Designing a nanobody against SecB

Our target is the preprotein translocase subunit SecB from Flavobacteriaceae. The site is a stretch of beta sheet, together with a neighbouring loop and helix, where hydrophobic side chains lie among charged ones.

Here is the target: MKPIDKLVMKRKVFSDDLIIHSQTIKSLVYFDLPEKDFDISQCDLSFNILRHKENERDFKVQLFLQLEMFKIIVEGHYEVSDKIDKDQSNKIIEIAGLTTLIPFLRHSILNVTSGTKEGGIHLPLINLNNLIKNQMEENKSKPKPKKKTDPKTKSSTKSKKPE

And here is our starting binder, a nanobody of 118 residues: QVQLQESGGGLVQAGGSLRLSCAASGSEFDIPVMGWYRQAPGKEREFVAAINLGGSTKYADSVKGRFTISRDNAKNTVYLQMNSLKPEDTAVYYCAVSEDFKEPPEYWGQGTQVTVSS

Folding the sequences together gives this model.
Amino acid sequence: MKPIDKLVMKRKVFSDDLIIHSQTIKSLVYFDLPEKDFDISQCDLSFNILRHKENERDFKVQLFLQLEMFKIIVEGHYEVSDKIDKDQSNKIIEIAGLTTLIPFLRHSILNVTSGTKEGGIHLPLINLNNLIKNQMEENKSKPKPKKKTDPKTKSSTKSKKPE
Amino acid sequence: QVQLQESGGGLVQAGGSLRLSCAASGSEFDIPVMGWYRQAPGKEREFVAAINLGGSTKYADSVKGRFTISRDNAKNTVYLQMNSLKPEDTAVYYCAVSEDFKEPPEYWGQGTQVTVSS
């Protein structure tokens, strides 16, 4: 075996780190609204990550996509390998759970809309970092309890939670 | 299946406070949204408040500033702190769970009576 052949081969292309048990459509609604344009770029896109109460490696990931005339909810059921540290399971499922579920959402939208007057809608490329950041900012929009004795709140607007 | 058990209802004078609790059992996974609805006699059931896993909240206009929703995710329990209670807050309060703020409730509790006397 030549040295270059050894450098080119060696990496598994399939990972055992995440097991996909299922990916399903939980809800699908379409209305033919003749006076409205179907503009997928205007959709509301959000997600949930749900942990199993007794098995810390068992997760569900959900994607919610909604327009005025269209709604789809998809859900993946995942398991993180016992070879992965428990402390890292949430990070792995956030990234790998979403990146594996997004293609299922994309296919589902294309498949359903191909039979409509829209003639097959292609979900745009998703900026995953922005999807996650937008969700984190939305969760932080809850008003904090009023503090009567916090002098630093007088002159500044907090745009982020410190950590 | 998910079962919801409310507690903390009762009789209170106007201007008083009550704290409602609702424990969810039978769910294998985190519950995305937990919330409260209420129904006064002869009226339609109406939204009161809801909270998601991340702590984001929604309130009906009629209760903003007086009611505070919170949750304990480890216990799958939601709380409603009701301050400055008015006679028009008199209703049966129902705990509810849903997949998202925009989704209708999937499971309902049996309800707990809140009565605010003048």
């Amino acid at each position: 075996m030549k040295p270059i052949d050894k450098l080119v081969m060696k990496r598994k292309v399939f990972s055992d780190d995440l097991i996909i048990h299922s990916q399903t459509i939980k809800s699908l609604v379409y209305f033919d609204l003749p006076e409205k344009d179907f503009d997928i770029s205007q959709c509301d896109l959000s997600f949930n990550i749900l942990r199993h109460k007794e098995n810390e490696r068992d997760f569900k990931v959900q994607l919610f996509l909604q327009l005025e005339m269209f709604k789809i909810i998809v859900e993946g059921h995942y398991e993180v390998s016992d070879k992965i540290d428990k402390d890292q399971s949430n990070k792995i499922i956030e990234i790998a759970g979403l990146t594996t579920l997004i293609p299922f959402l994309r296919h589902s939208i294309l498949n359903v809309t191909s039979g409509t007057k829209e003639g097959g809608i292609h979900l745009p490329l998703i900026n995953l970092n922005n999807l996650i950041k937008n969700q984190m900012e939305e969760n932080k929009s809850k008003p904090k309890p009023k503090k009567k004795t916090d002098p630093k709140t007088k002159s500044s607007t907090k745009s982020k939670k410190p950590e | 299946q998910v079962q919801l058990q409310e507690s903390g209802g009762g009789l209170v004078q106007a201007g008083g406070s009550l704290r409602l609790s609702c424990a969810a059992s039978g769910s294998e996974f985190d519950i995305p949204v937990m919330g409260w609805y209420r129904q006064a006699p002869g009226k339609e059931r109406e939204f009161v408040a809801a909270i998601n896993l991340g702590g984001s909240t929604k309130y009906a206009d009629s209760v903003k500033g007086r009611f505070t929703i919170s949750r304990d995710n480890a216990k799958n329990t939601v709380y409603l702190q009701m301050n400055s209670l008015k006679p028009e807050d008199t209703a049966v309060y129902y705990c509810a769970v849903s997949e998202d703020f925009k989704e209708p409730p999937e499971y309902w509790g049996q309800g707990t009576q809140v009565t605010v006397s003048s």

Every structure and binding outcome we discuss is computed, not measured. Residues are numbered sequentially along each chain, without an antibody scheme. Each step mutates the best design so far, which we call the reference, and is judged against it.

1. We begin with F29L, L53S and E99H. In CDR1, F29 rests against target L50, R51, H52, D58, F59 and K60. L53 in CDR2 grazes the target, while E99 in CDR3 pairs with target K26 and hydrogen-bonds to N48 and Q62. The predicted consequence is far worse binding, with no reliable placement of the binder. Losing the aromatic ring may matter, but we cannot separate the three mutations.

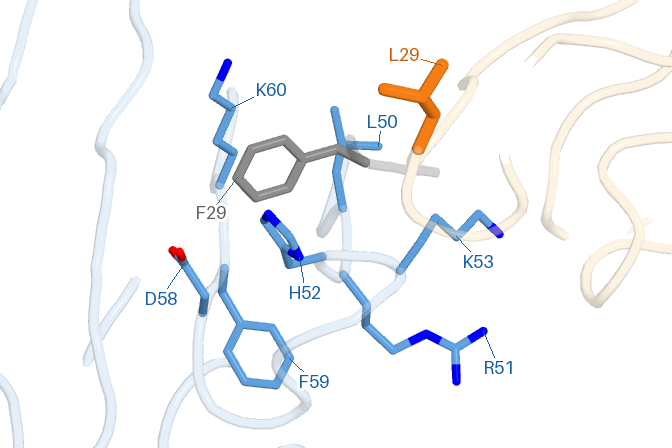
F29L is overlaid on the earlier pose near target L50, H52 and K60, with the old side chain gray, the new one orange and target residues blue. Throughout, dashed lines are the polar contacts of just the one model drawn; the text goes by what most predictions agree on, which may be fewer bonds.

2. Next come S27T, L53F and E103K. Binder S27 and L53 make only glancing contact, while E103 in CDR3 forms a salt bridge with target K71 and leans on I73. With these mutations, the complex is expected to form far less readily. No convincing pose emerges. A lysine facing target K71 could be repelled, though the other changes may contribute.

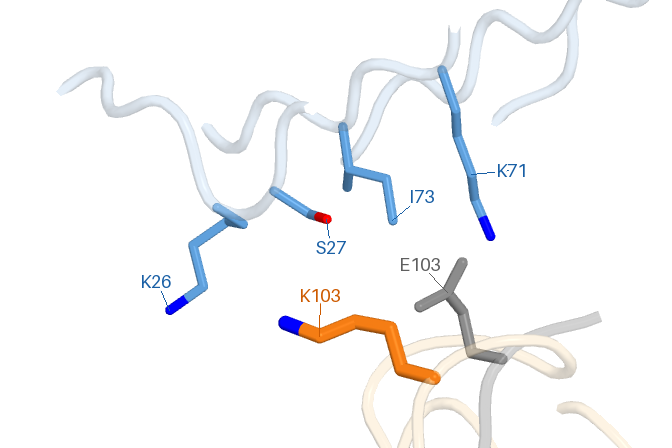
E103K is shown with target K26, S27, K71 and I73.

3. Now take S27I in CDR1, with G54R and S56Q in CDR2. Binder S27 brushes target K53, G54 brushes target N139, and S56 sits against that same asparagine. For this variant, predicted binding improves, and it becomes the reference. In a shifted pose, I27 packs against target K53, R54 hydrogen-bonds to target N48 and the F47 backbone, and Q56 bonds to target E138. Longer side chains plausibly reach more partners, but the credit belongs to the group.

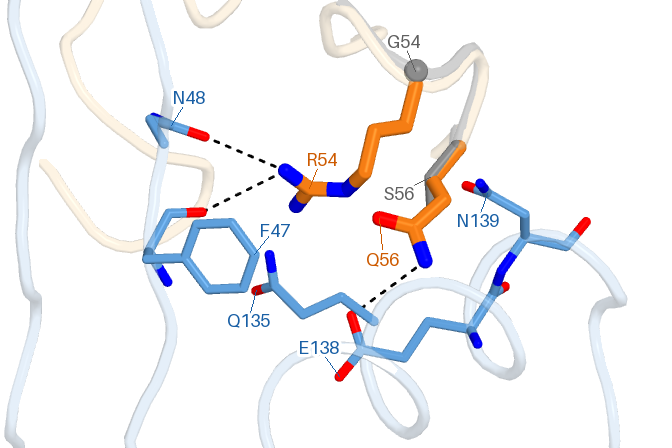
S56Q and G54R appear with target F47, N48, E138 and N139, the old binder overlaid on the new pose.

4. Consider D30I. This CDR1 aspartate lies against target L50 and R51, hydrogen-bonds to the R51 backbone and forms a salt bridge with K53. The mutation appears severely detrimental to modelled binding, leaving no dependable pose. Isoleucine has neither charge nor side-chain hydrogen bonding, which suggests that those polar contacts anchor the loop.

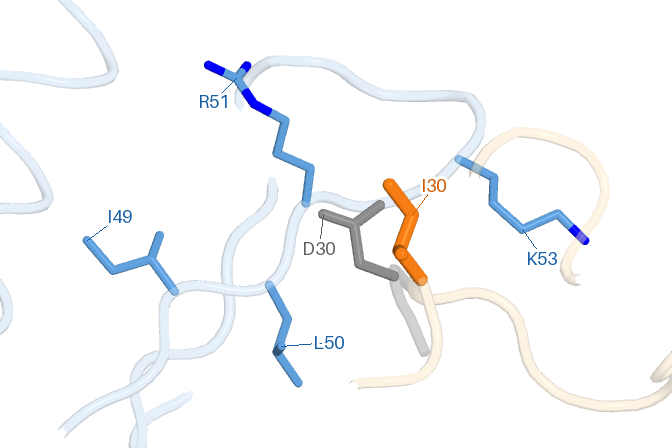
D30I is shown with target I49, L50, R51 and K53.

5. We turn to F29P, R54Y and P105S. F29 covers the target patch running from L50 across to K60, R54 bonds to target F47 and N48, and P105 in CDR3 has no lasting contact. The computed result is far weaker binding, with no settled arrangement. Proline would remove the aromatic ring and constrain CDR1, a plausible cause that this step does not isolate.

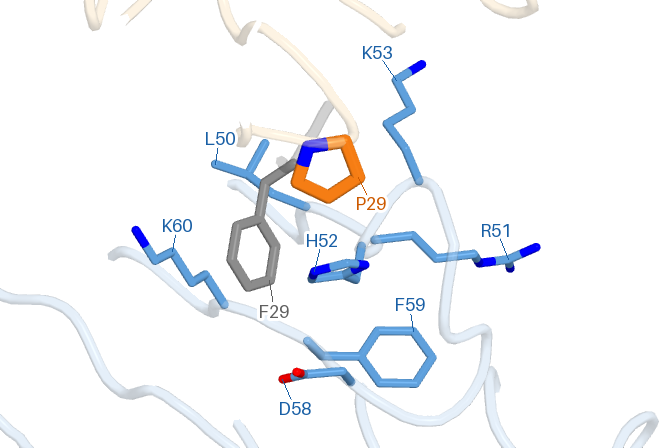
F29P is overlaid on the earlier pose beside target L50, H52, D58 and K60.

6. What about R54L, at the arginine that bonds to target F47 and N48? If the binder takes this mutation, the complex is predicted to form about as readily, so the reference keeps arginine. The pose moves, and leucine settles against Q135 and M136 on the target helix. Hydrophobic packing may compensate for the lost hydrogen bonds.

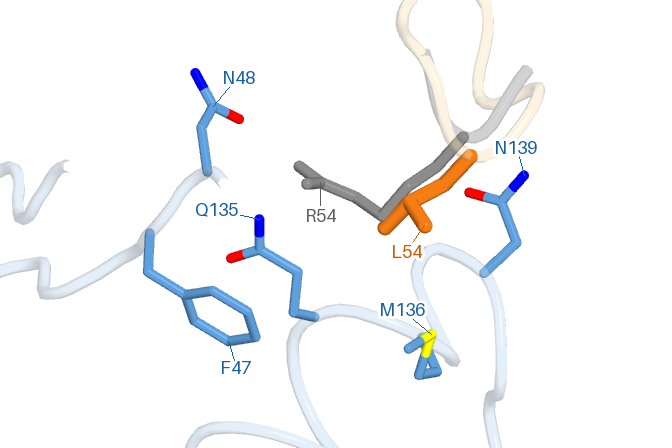
R54L is shown with target F47, N48, Q135 and M136.

7. Here we combine E28S, D30R and D100K. E28 shares a backbone hydrogen bond with target K53, D30 pairs with that lysine's charge, and D100 in CDR3 touches target F64. For this variant, predicted binding deteriorates sharply, and the binder finds no clear position. Replacing three acids, two of them with bases, probably suits this lysine-rich surface poorly.

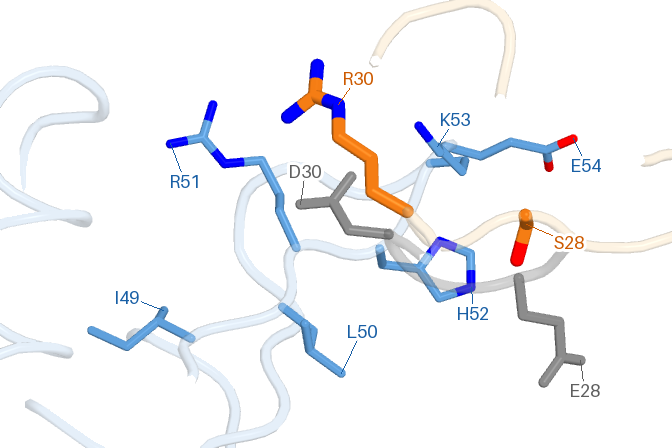
D30R and E28S are overlaid on the earlier pose near target R51, H52 and K53.

8. P32V changes a CDR1 proline that rests on target L50. It appears highly detrimental to predicted binding, and no trustworthy pose remains. Valine is also small and hydrophobic, so the proline's shape or its restraint of the backbone is probably what counts.

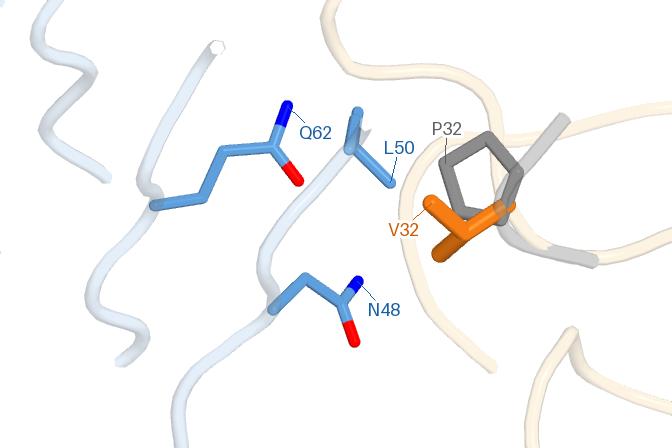
P32V is overlaid on the earlier pose with target N48, L50 and Q62.

9. One position along is V33F, where valine has no consistent target contact. The predicted consequence is better binding, and we carry F33 forward. The phenylalanine has no consistent contact here either, but the pose shifts: binder E28 meets target H52, and F101 meets target S46, while some contacts of I27, F29 and R54 disappear. The larger ring may act indirectly, by repositioning the loops.

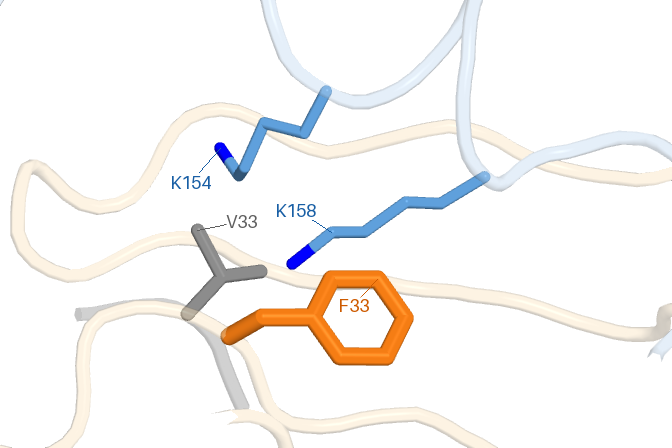
V33F is shown with target K154 and K158.

10. P104L alters a CDR3 proline with no regular partner on the target. With this mutation, the complex is expected to form less readily. The pose moves, and leucine finds no partner either. The contacts do not explain the loss, although proline may help shape the loop.

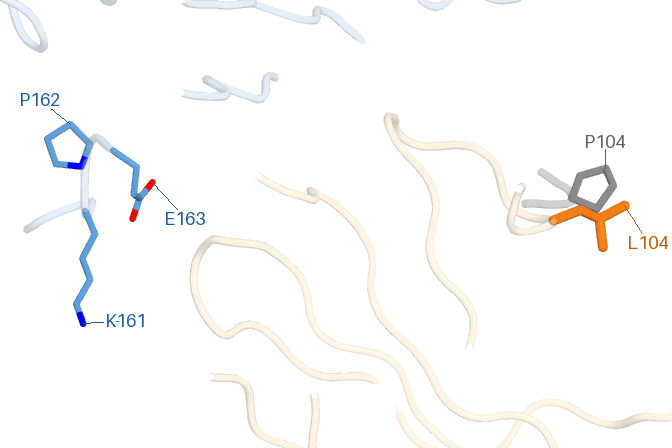
P104L is shown with target K161, P162 and E163.

11. In CDR2 we have I51W, again at a residue without stable target contact. For this variant, modelled binding deteriorates greatly. Tryptophan gains no lasting contact, and in the shifted pose binder E28 leaves target H52 while F29 reaches target H77. That hardly accounts for the effect; perhaps the bulky ring disturbs the nanobody's own packing.

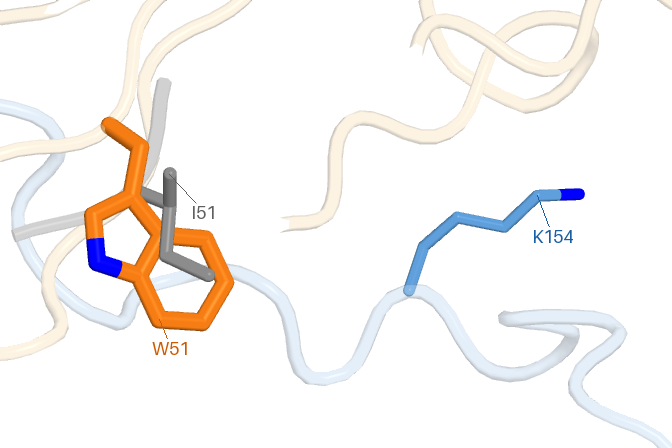
I51W is shown with target K154.

12. Back in CDR1, we combine D30Y, P32A and F33R. D30 holds target R51 and K53, P32 touches target L50, and F33 has no steady partner. The combination appears very damaging to computed binding, with no credible pose. That agrees with the single mutations at positions 30 and 32, and leaves the effect of F33R unknown.

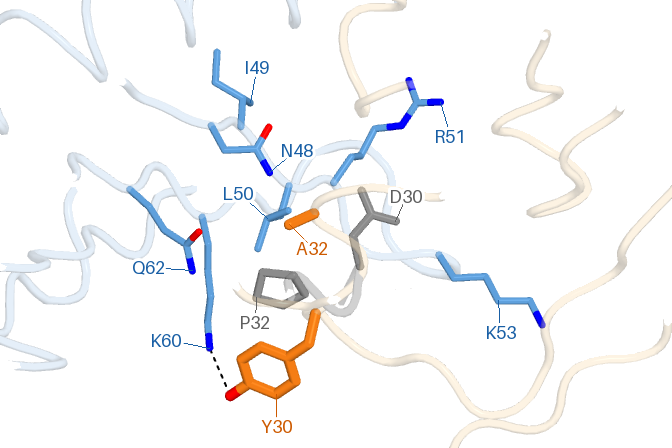
D30Y and P32A are shown with target N48, L50, R51 and K53.

13. Now E99M. In the current reference, this CDR3 glutamate retains only a hydrogen bond from its backbone to target Q62. The predicted result is stronger binding, and M99 joins the reference. That bond survives as the pose adjusts, Q56 bonds to the backbone of target Q135, and K102 packs against target S27 and I73. Shedding a charge that had no steady partner may help the loop settle.

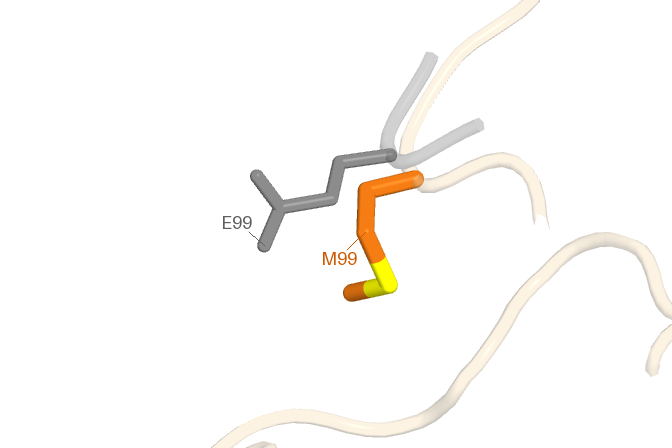
E99M is shown with no target residue close enough to draw.

14. K102S replaces a lysine that touches target S27 and I73, bonds through its backbone to target K161, and sits near the like charge of target K26. Given this mutation, the complex is predicted to form about as readily, and the reference stands. Serine only skims target S27 and I73. Lost contact and relieved repulsion may roughly cancel.

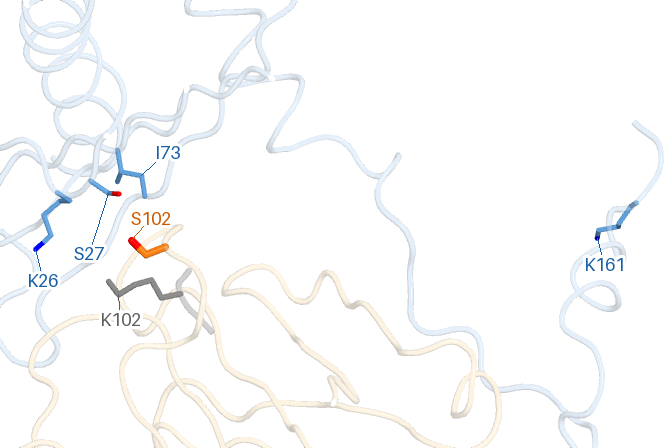
K102S is shown with target K26, S27, I73 and K161.

15. E28D shortens a CDR1 residue that leans on target H52 and pairs backbones with K53. It appears inconsequential for predicted binding, so we keep E28. Aspartate preserves both contacts, although binder E103 loses its packing against target K160. A backbone bond presumably depends little on side-chain length.

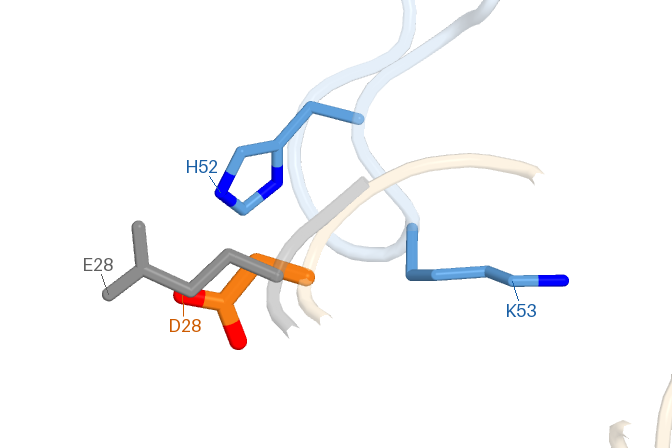
E28D is shown with target H52 and K53.

The best design is therefore the reference from step 13, carrying S27I, V33F, G54R, S56Q and E99M. It is predicted to bind far better than the start, with a confidently modelled interface.

Its sequence is: QVQLQESGGGLVQAGGSLRLSCAASGIEFDIPFMGWYRQAPGKEREFVAAINLRGQTKYADSVKGRFTISRDNAKNTVYLQMNSLKPEDTAVYYCAVSMDFKEPPEYWGQGTQVTVSS

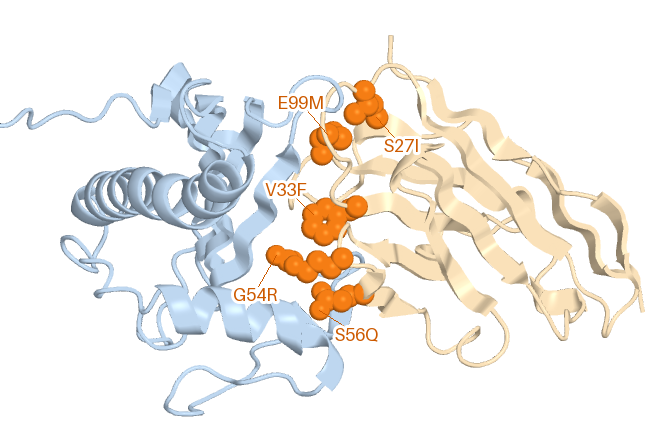
The final complex shows the target in pale blue and the binder in pale orange, with side chains that differ from the start as orange spheres.

So what does this target want? The predictions favor a CDR1 with aspartate at 30 to engage target R51 and K53, and proline at 32 against target L50. They also support keeping the broadly packed phenylalanine at 29, though it was never mutated alone. Phenylalanine beats valine at 33, and in the final model it touches target N48, K161 and P162.

In CDR2, position 54 accepts arginine or leucine, and Q56 reaches the target helix, while N52 and K58 contact the target's C-terminal tail. In CDR3, the predictions prefer methionine to glutamate at 99, and the aromatic F101, never mutated, spreads across the target sheet. Serine at 102 and aspartate at 28 are tolerated.

The predictions disfavor tryptophan at 51 and leucine at 104, even though neither steadily touches the target. Combinations that turn the binder's acids into bases also fare badly, so the safer choice is to keep negative charge where it faces the target's lysines.